# A minibinder against an N-acetyltransferase domain

The target was an N-acetyltransferase domain-containing protein.

Target sequence: MINIRKSHREDGDRVLEIWRNAVLATHDFLSPTDYAEITGEVRDFLPDAPLLLAVDENDRPLGFMLLNDSHMEALFIDPAHHGKGIGRGLVEYALGLSPFLTTDVNEQNEQASAFYLHLGFVKTGRSEQDGQGRPYPLLHLQFRAQRSI

Starting minibinder, 64 residues: MSEAEIKYKVVNFLIENGPSKLREYAKENGIELSEETIEDYIEKFFKFMSSAPFGFKYSKRRLQ

Predicted starting complex, target first:
């Protein structure tokens, strides 16, 4: 049984563990230098961020998202728990709060874009660089309510 | 209030509201921050929010 709840400060170490496991599994396109810089930036803030967590029956976090109004800034699922519908559950929770949901995904992370397209997101744009000017293009995605139930 | 509790409140505020009212927020909540510390939080905030989310779970069920 998977429940969704808001994060607390005490979840911070587990949240970082999920982030690290997920990125190591899916982002081999990052240079070691960029990975180290991003890790530092994430470690400084993510444990204290106001996240929505998917938790198991023992209240252990299995995945999380950072939802800022109608924009999903981040979605990460512990790869040890793939195949349990956790990512879909978090996105559906966000859609229950607003029918207008957007997110960005690294173009080089084709599995993530396929996931979003399957759920009913469409590409609305592209940036050549990330928010700090690193050469990792982003796809801009928007949920289209009429293409998903 | 501990340093960890202060950081939690400041980071939550920054993510929910952005940096422009941080000094006002700190004053209203009795949080004493040096100007150097405020600028450090704001710099780290922008770096964090500008890091593209760099992970997505690998999913295979119906792509879950």
């Amino acid at each position: 049984m998977i429940n969704i709840r808001k994060s607390h400060r005490e979840d911070g170490d587990r949240v970082l563990e999920i982030w690290r496991n997920a990125v190591l599994a899916t982002h081999d396109f990052l240079s070691p230098t960029d990975y180290a810089e991003i890790t530092g930036e994430v470690r400084d803030f993510l444990p204290d961020a106001p996240l929505l967590l998917a938790v198991d029956e023992n209240d252990r976090p299995l995945g999380f998202m950072l939802l800022n109004d109608s924009h999903m800034e981040a979605l990460f699922i512990d790869p040890a728990h793939h195949g349990k519908g956790i990512g879909r559950g978090l996105v559906e929770y966000a859609l229950g709060l607003s029918p207008f949901l957007t997110t960005d995904v690294n173009e080089q992370n084709e599995q993530a874009s396929a996931f979003y397209l399957h759920l009913g997101f469409v590409k609305t744009g592209r940036s050549e660089q990330d928010g700090q000017g690193r050469p990792y293009p982003l796809l801009h995605l928007q949920f289209r309510a009429q293409r998903s139930i | 209030m501990s340093e960890a509790e202060i950081k939690y409140k400041v980071v939550n505020f920054l993510i929910e509201n952005g940096p422009s009212k941080l000094r006002e927020y700190a004053k209203e909540n009795g949080i004493e921050l040096s100007e150097e510390t405020i600028e450090d939080y704001i710099e780290k905030f922008f770096k964090f929010m500008s890091s593209a989310p760099f992970g997505f779970k690998y999913s295979k069920r119906r792509l879950q």

All structures were modelled, and every gain, loss or preservation of binding was judged by computation rather than measurement.

The starting design rested mainly on its first and third helices. From the first, Lys7 formed a salt bridge with target Asp48, while Val11, Leu14 and Ile15 covered target Phe45, Ala49, Pro50 and Leu66. The third lay along target Glu41 to Leu46, and the loop after it reached target Asp130. Each step mutated the working design, the best binder so far, and was ranked against it.

Step 1. The mutation p.Phe48Leu, in the third helix, ranked far worse. The phenylalanine had packed against target Val42, Phe45, Leu46 and Leu66, whereas the variant could not be placed with confidence. Leucine is also hydrophobic, so the patch probably needed the size or flat shape of the ring.

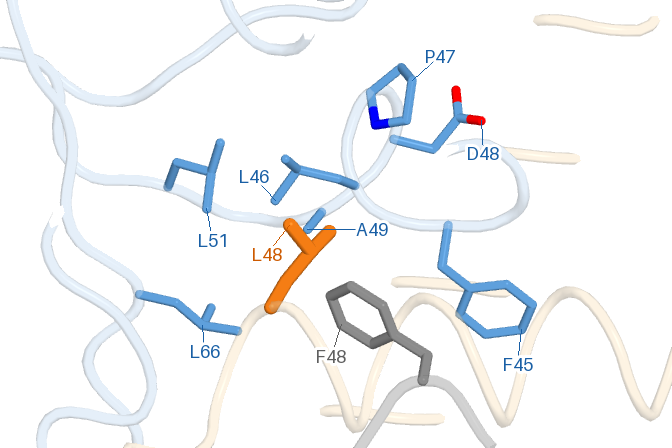
Binder p.Phe48Leu overlaid on the earlier pose near target Phe45, Leu46 and Leu66, with the old side chain gray, the new one orange and target residues blue. In every panel, a dashed line is a polar contact in that particular model; a bond that most other predictions lack is treated as absent in the text.

Step 2. With p.Ser59Ala, in the fourth helix, the ranking held level. Neither residue touched the target consistently, which may explain why the hydroxyl was dispensable. The starting design remained the working design.

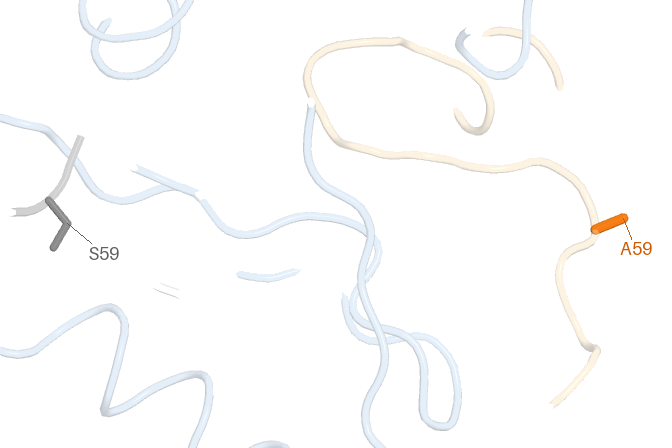
Binder p.Ser59Ala, with the old binder overlaid on the new pose and no target residue close enough to show.

Step 3. Also in the fourth helix, p.Phe56Gly ranked higher and was carried forward. The phenylalanine had made no stable contact, and glycine only grazed target Asp104 and Leu138. The backbone of binder Ala52, however, gained a hydrogen bond to target Asp130. Less bulk or greater flexibility may have let the adjoining loop settle.

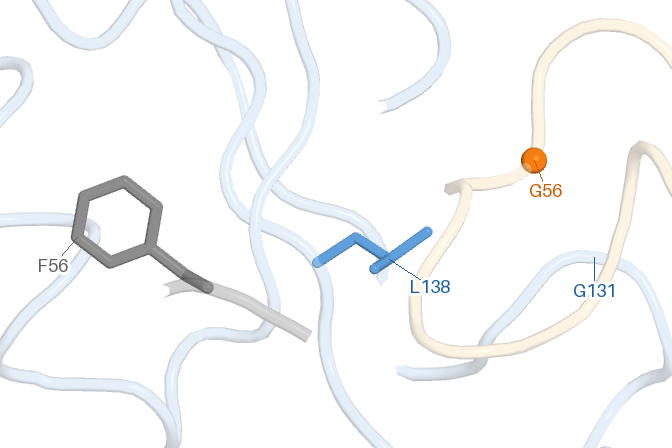
Binder p.Phe56Gly near target Gly131 and Leu138, with the old binder overlaid on the new pose.

Step 4. The predicted effect of p.Pro53Phe, in that loop, was positive, and it joined the working design. Proline had touched target His27, Ile38 and Phe76. In a shifted pose, phenylalanine packed against target Leu46, Leu66, Glu73, Ala74 and Phe76, and the backbone of binder Ala52 exchanged its hydrogen bond to target Asp130 for one to Trp19. The larger ring plausibly buried more of this mostly nonpolar surface.

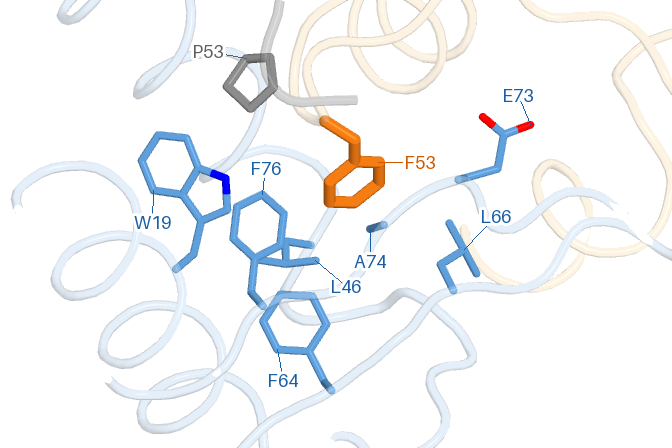
Binder p.Pro53Phe among target Leu46, Leu66, Glu73, Ala74 and Phe76.

Step 5. In the third helix, p.Phe48Val ranked far lower. The ring had still covered target Val42, Phe45 and Leu46, and no reliable pose emerged without it. Valine, shorter than leucine, presumably left that patch unfilled.

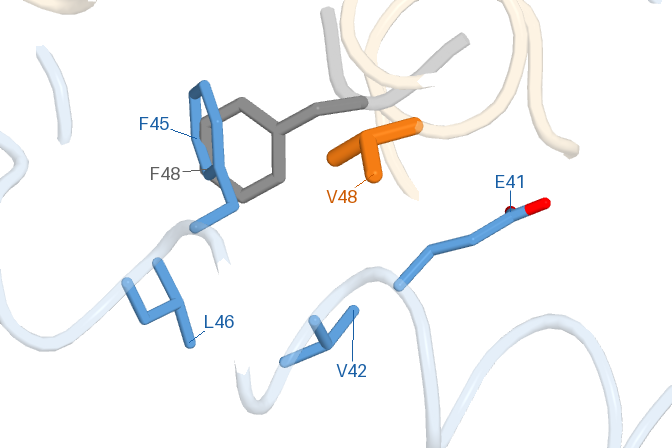
Binder p.Phe48Val beside target Val42, Phe45 and Leu46.

Step 6. The loop mutation p.Phe54Asp ranked worse. Phenylalanine had occupied a pocket lined by target Trp19, Val23, His27, Leu30, Ile38 and Phe76. Aspartate lay instead against target Val105, Asn106 and Leu138, hydrogen bonding to the Asn106 backbone, and three nearby binder residues lost backbone hydrogen bonds. A polar group apparently could not replace the buried hydrophobic ring.

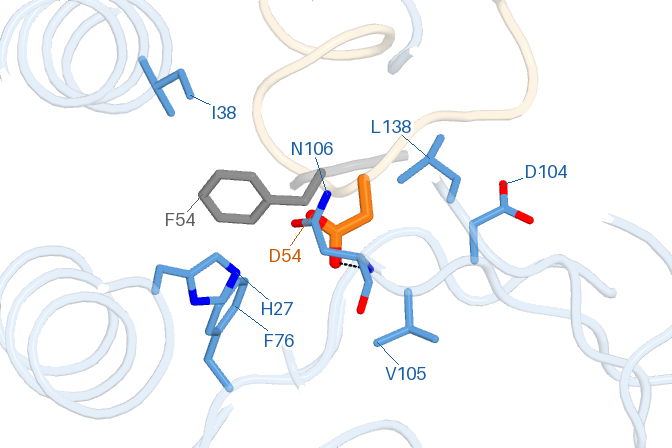
Binder p.Phe54Asp with target His27, Ile38, Phe76, Asn106 and Leu138.

Step 7. Tried again on the current working design, p.Phe48Leu ranked far lower. The ring's packing on target Val42, Phe45 and Leu46 gave way to an uncertain pose, so the revised loop had not made it expendable.

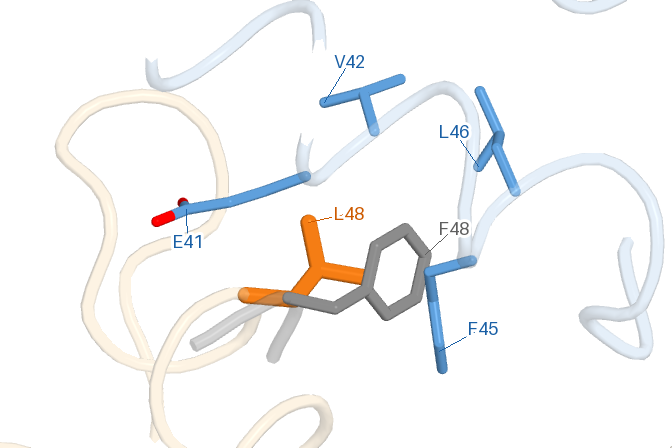
Binder p.Phe48Leu beside target Glu41, Val42, Phe45 and Leu46.

Step 8. Together, p.Val11Asp, p.Glu16Phe, p.Lys44Asn and p.Arg61His had a strongly negative predicted effect. Binder Val11 had packed on target Phe45 and Asp48, Glu16 on Pro50 and Lys44 on Phe45, while Arg61 had brushed Asp69. The variant had no dependable pose. An aspartate between an aromatic ring and another carboxylate was a plausible cause, but no mutation was isolated.

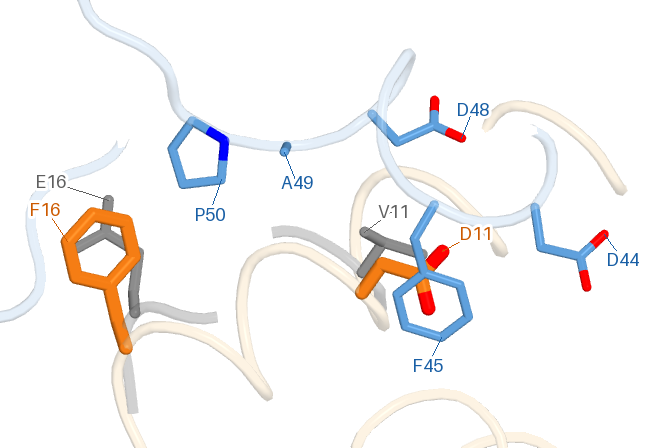
Binder p.Val11Asp and p.Glu16Phe overlaid on the earlier pose near target Phe45, Asp48 and Pro50.

Step 9. The charge reversal p.Glu5Lys, in the first helix, ranked far worse. Neither side chain made a lasting contact with the target, so the contacts did not explain the result.

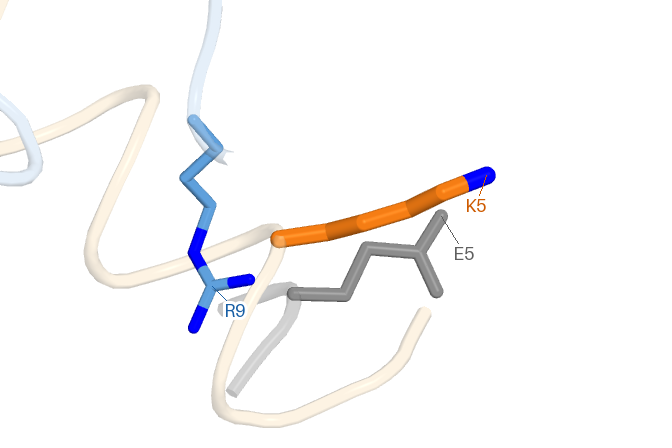
Binder p.Glu5Lys near target Arg9.

Step 10. Near the binder's C-terminus, p.Arg61Lys left the ranking about the same and was not kept. Arginine had only skimmed target Asp69, and lysine found no regular partner. The lost contact seemed to matter little.

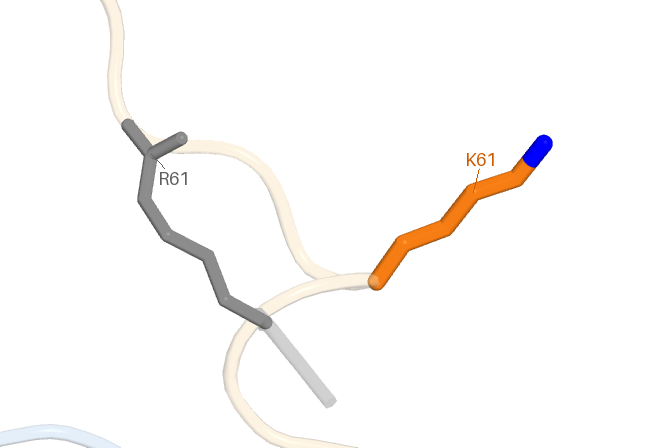
Binder p.Arg61Lys, with the old binder overlaid on the new pose and no target residue in range.

Step 11. The combination of p.Asn12Gln, p.Glu16Leu, p.Ser51Asn and p.Lys57Arg ranked better and became the working design. In the first helix, Gln12 kept the hydrogen bond to the backbone of target Asp48, and Leu16 offered target Pro50 a nonpolar partner. In the loop, Asn51 retained serine's hydrogen bond to target Glu41, lost the one to Arg134 and packed on Ile38. Binder Lys57 had scarcely reached target Gly131, but Arg57 lay against His71 and formed a salt bridge with Glu73.

The pose also shifted. Binder Ser50 made backbone hydrogen bonds with target Gly131 and Gln132, and the loop's two rings traded places: Phe53 now filled the target's Trp19 pocket, and Phe54 lay on target Leu66, Glu73 and Ala74. The gain could not be assigned to any one mutation.

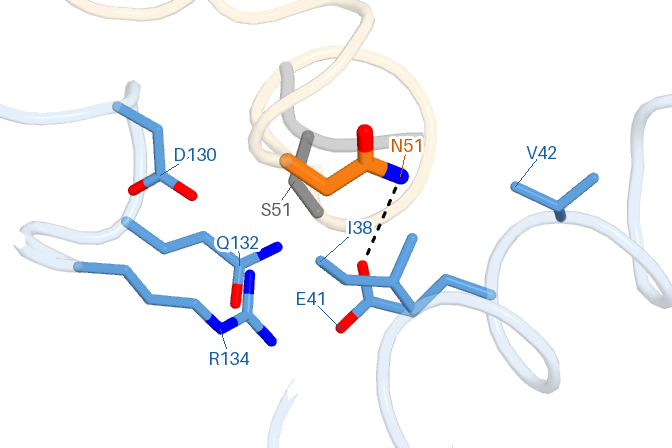
Binder p.Ser51Asn among target Ile38, Glu41, Gln132 and Arg134.

Step 12. The predicted effect of p.Ala52Ile, in the loop, was neutral, so alanine stayed. Isoleucine added packing on target Phe29 and Asn106 and kept the backbone hydrogen bond to Asp130, but lost the one to Asn106. These changes may have cancelled out.

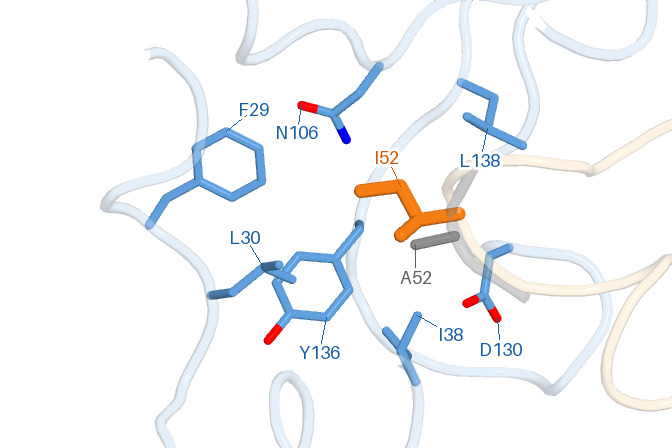
Binder p.Ala52Ile among target Phe29, Asn106, Asp130 and Tyr136.

Step 13. In the fourth helix, p.Ser59Lys ranked about the same and was set aside. Serine by now rested against target Gly131, which lysine touched only lightly. As with alanine earlier, this peripheral position appeared tolerant.

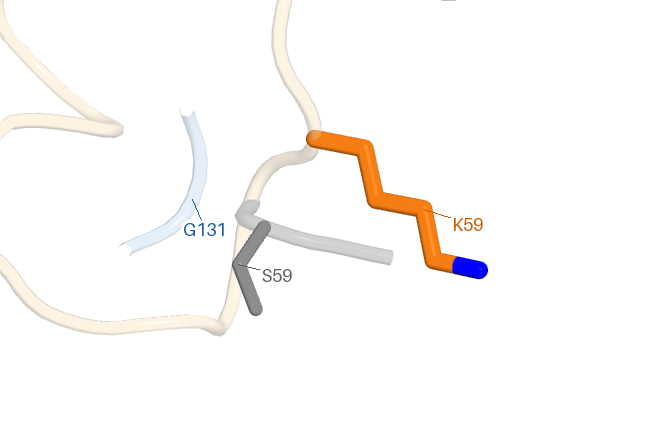
Binder p.Ser59Lys beside target Gly131.

Step 14. A variant carrying p.Tyr8Trp, p.Val11Ile, p.Phe48Thr and p.Asn51Arg ranked far lower. Binder Trp8 lost tyrosine's contact with target Arg9, while Ile11 kept valine's partners. Of the four target residues that Phe48 had covered, threonine reached only Phe45. Binder Arg51 formed salt bridges with target Glu37 and Glu41 but approached the like charge of Arg134. Earlier steps made the missing ring the likeliest cause, although the others may have contributed.

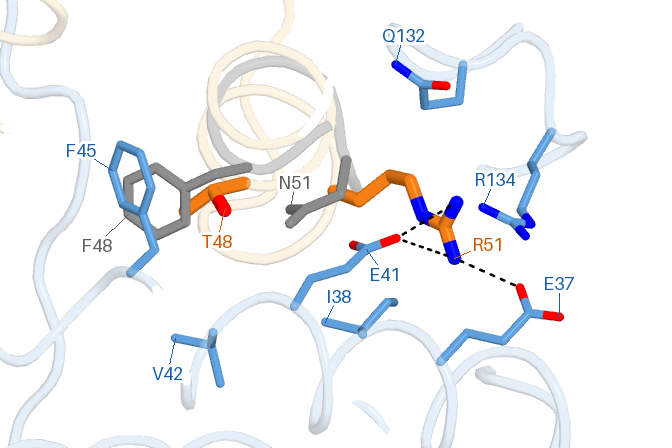
Binder p.Phe48Thr and p.Asn51Arg with target Glu37, Glu41, Phe45 and Arg134.

Step 15. The ranking hardly moved with p.Phe46Asp, in the third helix, and it was not adopted. Neither residue engaged the target, which probably explained why this ring could be spared. The accompanying loss of the hydrogen bond from binder Asn51 to target Glu41 had no evident cost.

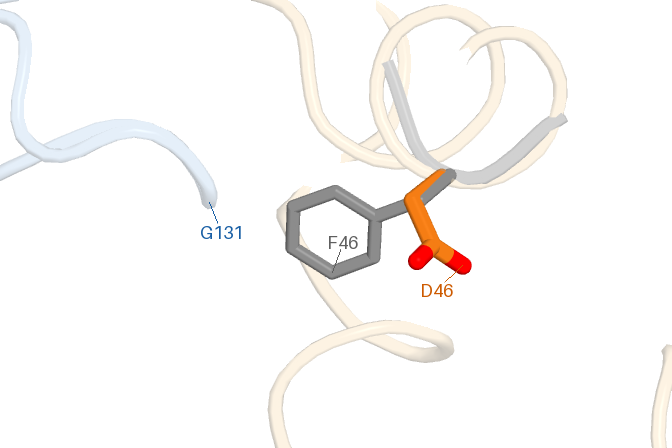
Binder p.Phe46Asp near target Gly131.

Step 16. On its own, p.Val11Ile ranked level with the working design, which stayed unchanged. Isoleucine packed on target Phe45 and Asp48 as valine had, although binder Lys7 lost its salt bridge to Asp48. The site seemed to accept either branched hydrophobic residue, so this mutation alone did not account for step 14.

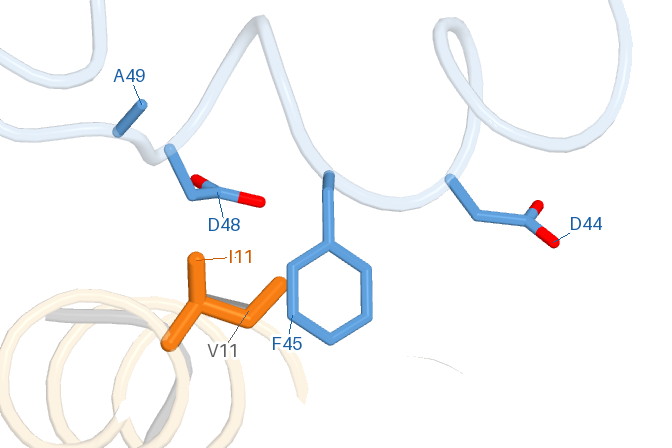
Binder p.Val11Ile beside target Phe45 and Asp48.

Step 17. For p.Phe54Tyr, in the loop, the predicted effect was negative. Phenylalanine had packed against target Leu66, Glu73 and Ala74, but tyrosine kept only Ala74. The hydroxyl may have been hard to accommodate there. Like aspartate in the earlier pose, it added polarity where a plain ring had fared better.

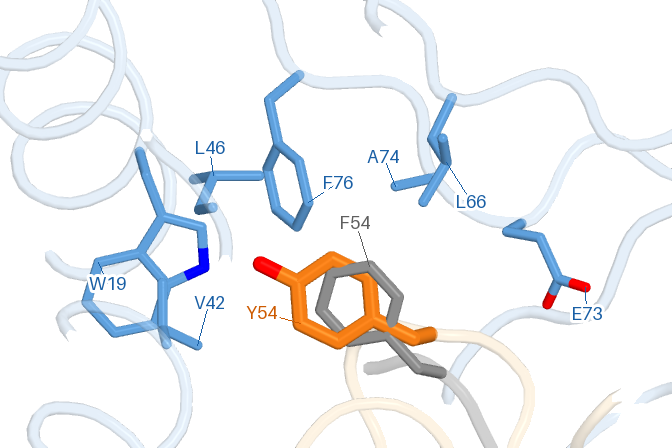
Binder p.Phe54Tyr with target Leu66, Glu73 and Ala74.

Step 18. In the third helix, p.Phe48Ile ranked far worse. The packing on target Val42, Phe45, Leu46 and Leu66 was replaced by a pose too uncertain to interpret. As with leucine and valine, hydrophobicity without the ring seemed insufficient.

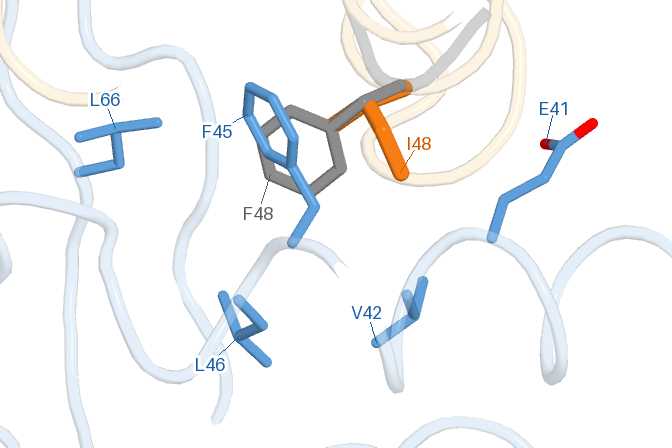
Binder p.Phe48Ile beside target Val42, Phe45, Leu46 and Leu66.

Step 19. Combining p.Gln12Phe, p.Phe45Leu, p.Phe53Leu and p.Arg57Asp gave a design that ranked far lower. It removed the side chain that had hydrogen bonded to target Asp48, the rings against target Phe45 and in the Trp19 pocket, and the positive partner of target Glu73. No trustworthy pose resulted, and the four effects could not be separated.

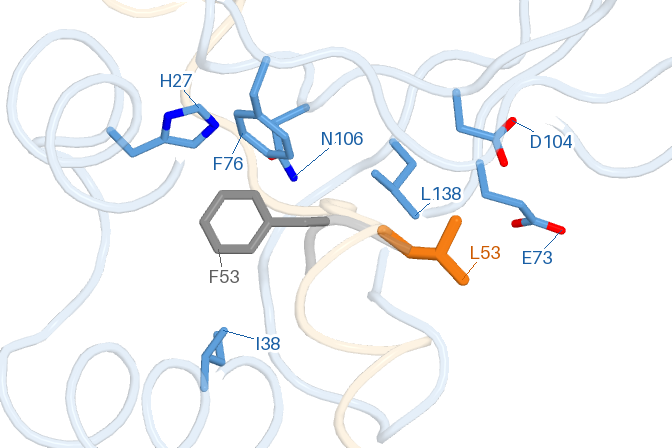
Binder p.Phe53Leu overlaid on the earlier pose near target His27, Ile38 and Phe76.

The best design overall was that of step 11, carrying p.Asn12Gln, p.Glu16Leu, p.Ser51Asn, p.Pro53Phe, p.Phe56Gly and p.Lys57Arg. It ranked far better than the start, and its interface was predicted with confidence.

Final sequence: MSEAEIKYKVVQFLILNGPSKLREYAKENGIELSEETIEDYIEKFFKFMSNAFFGGRYSKRRLQ

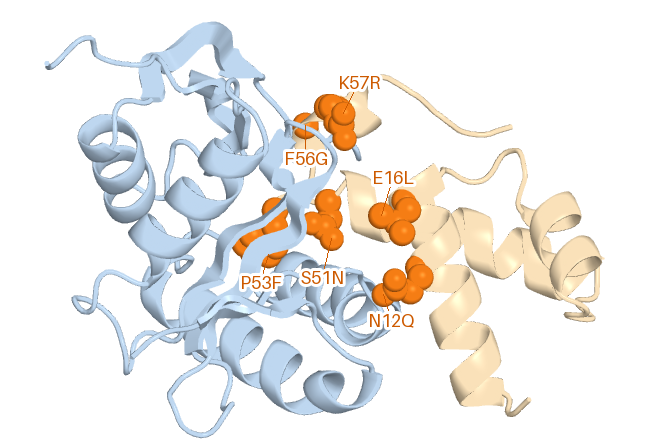
The final complex, with the target pale blue, the binder pale orange and the side chains that differ from the start as orange spheres.

## What the target wants from a binder

The predictions favored three phenylalanines. Binder Phe48 covered target Val42, Phe45, Leu46 and Leu66, and every smaller replacement ranked far worse. Binder Phe53 filled the pocket around target Trp19, Ile38 and Phe76, while Phe54 lay on target Leu66, Glu73 and Ala74. Glycine was preferred to phenylalanine at nearby binder position 56.

In the first helix, valine or isoleucine suited position 11, alongside Leu14 and Ile15 on the target's Phe45 patch. The favored design also placed an amide at position 12 against the backbone of target Asp48, leucine at 16 against Pro50, an amide at 51 near Glu41 and arginine at 57 against Glu73, though these were introduced only as a group. Binder positions 46, 52, 59 and 61 tolerated the changes tried. The predictions argued against shrinking binder Phe48, adding polarity to Phe54 and, for reasons the contacts left open, turning Glu5 into lysine.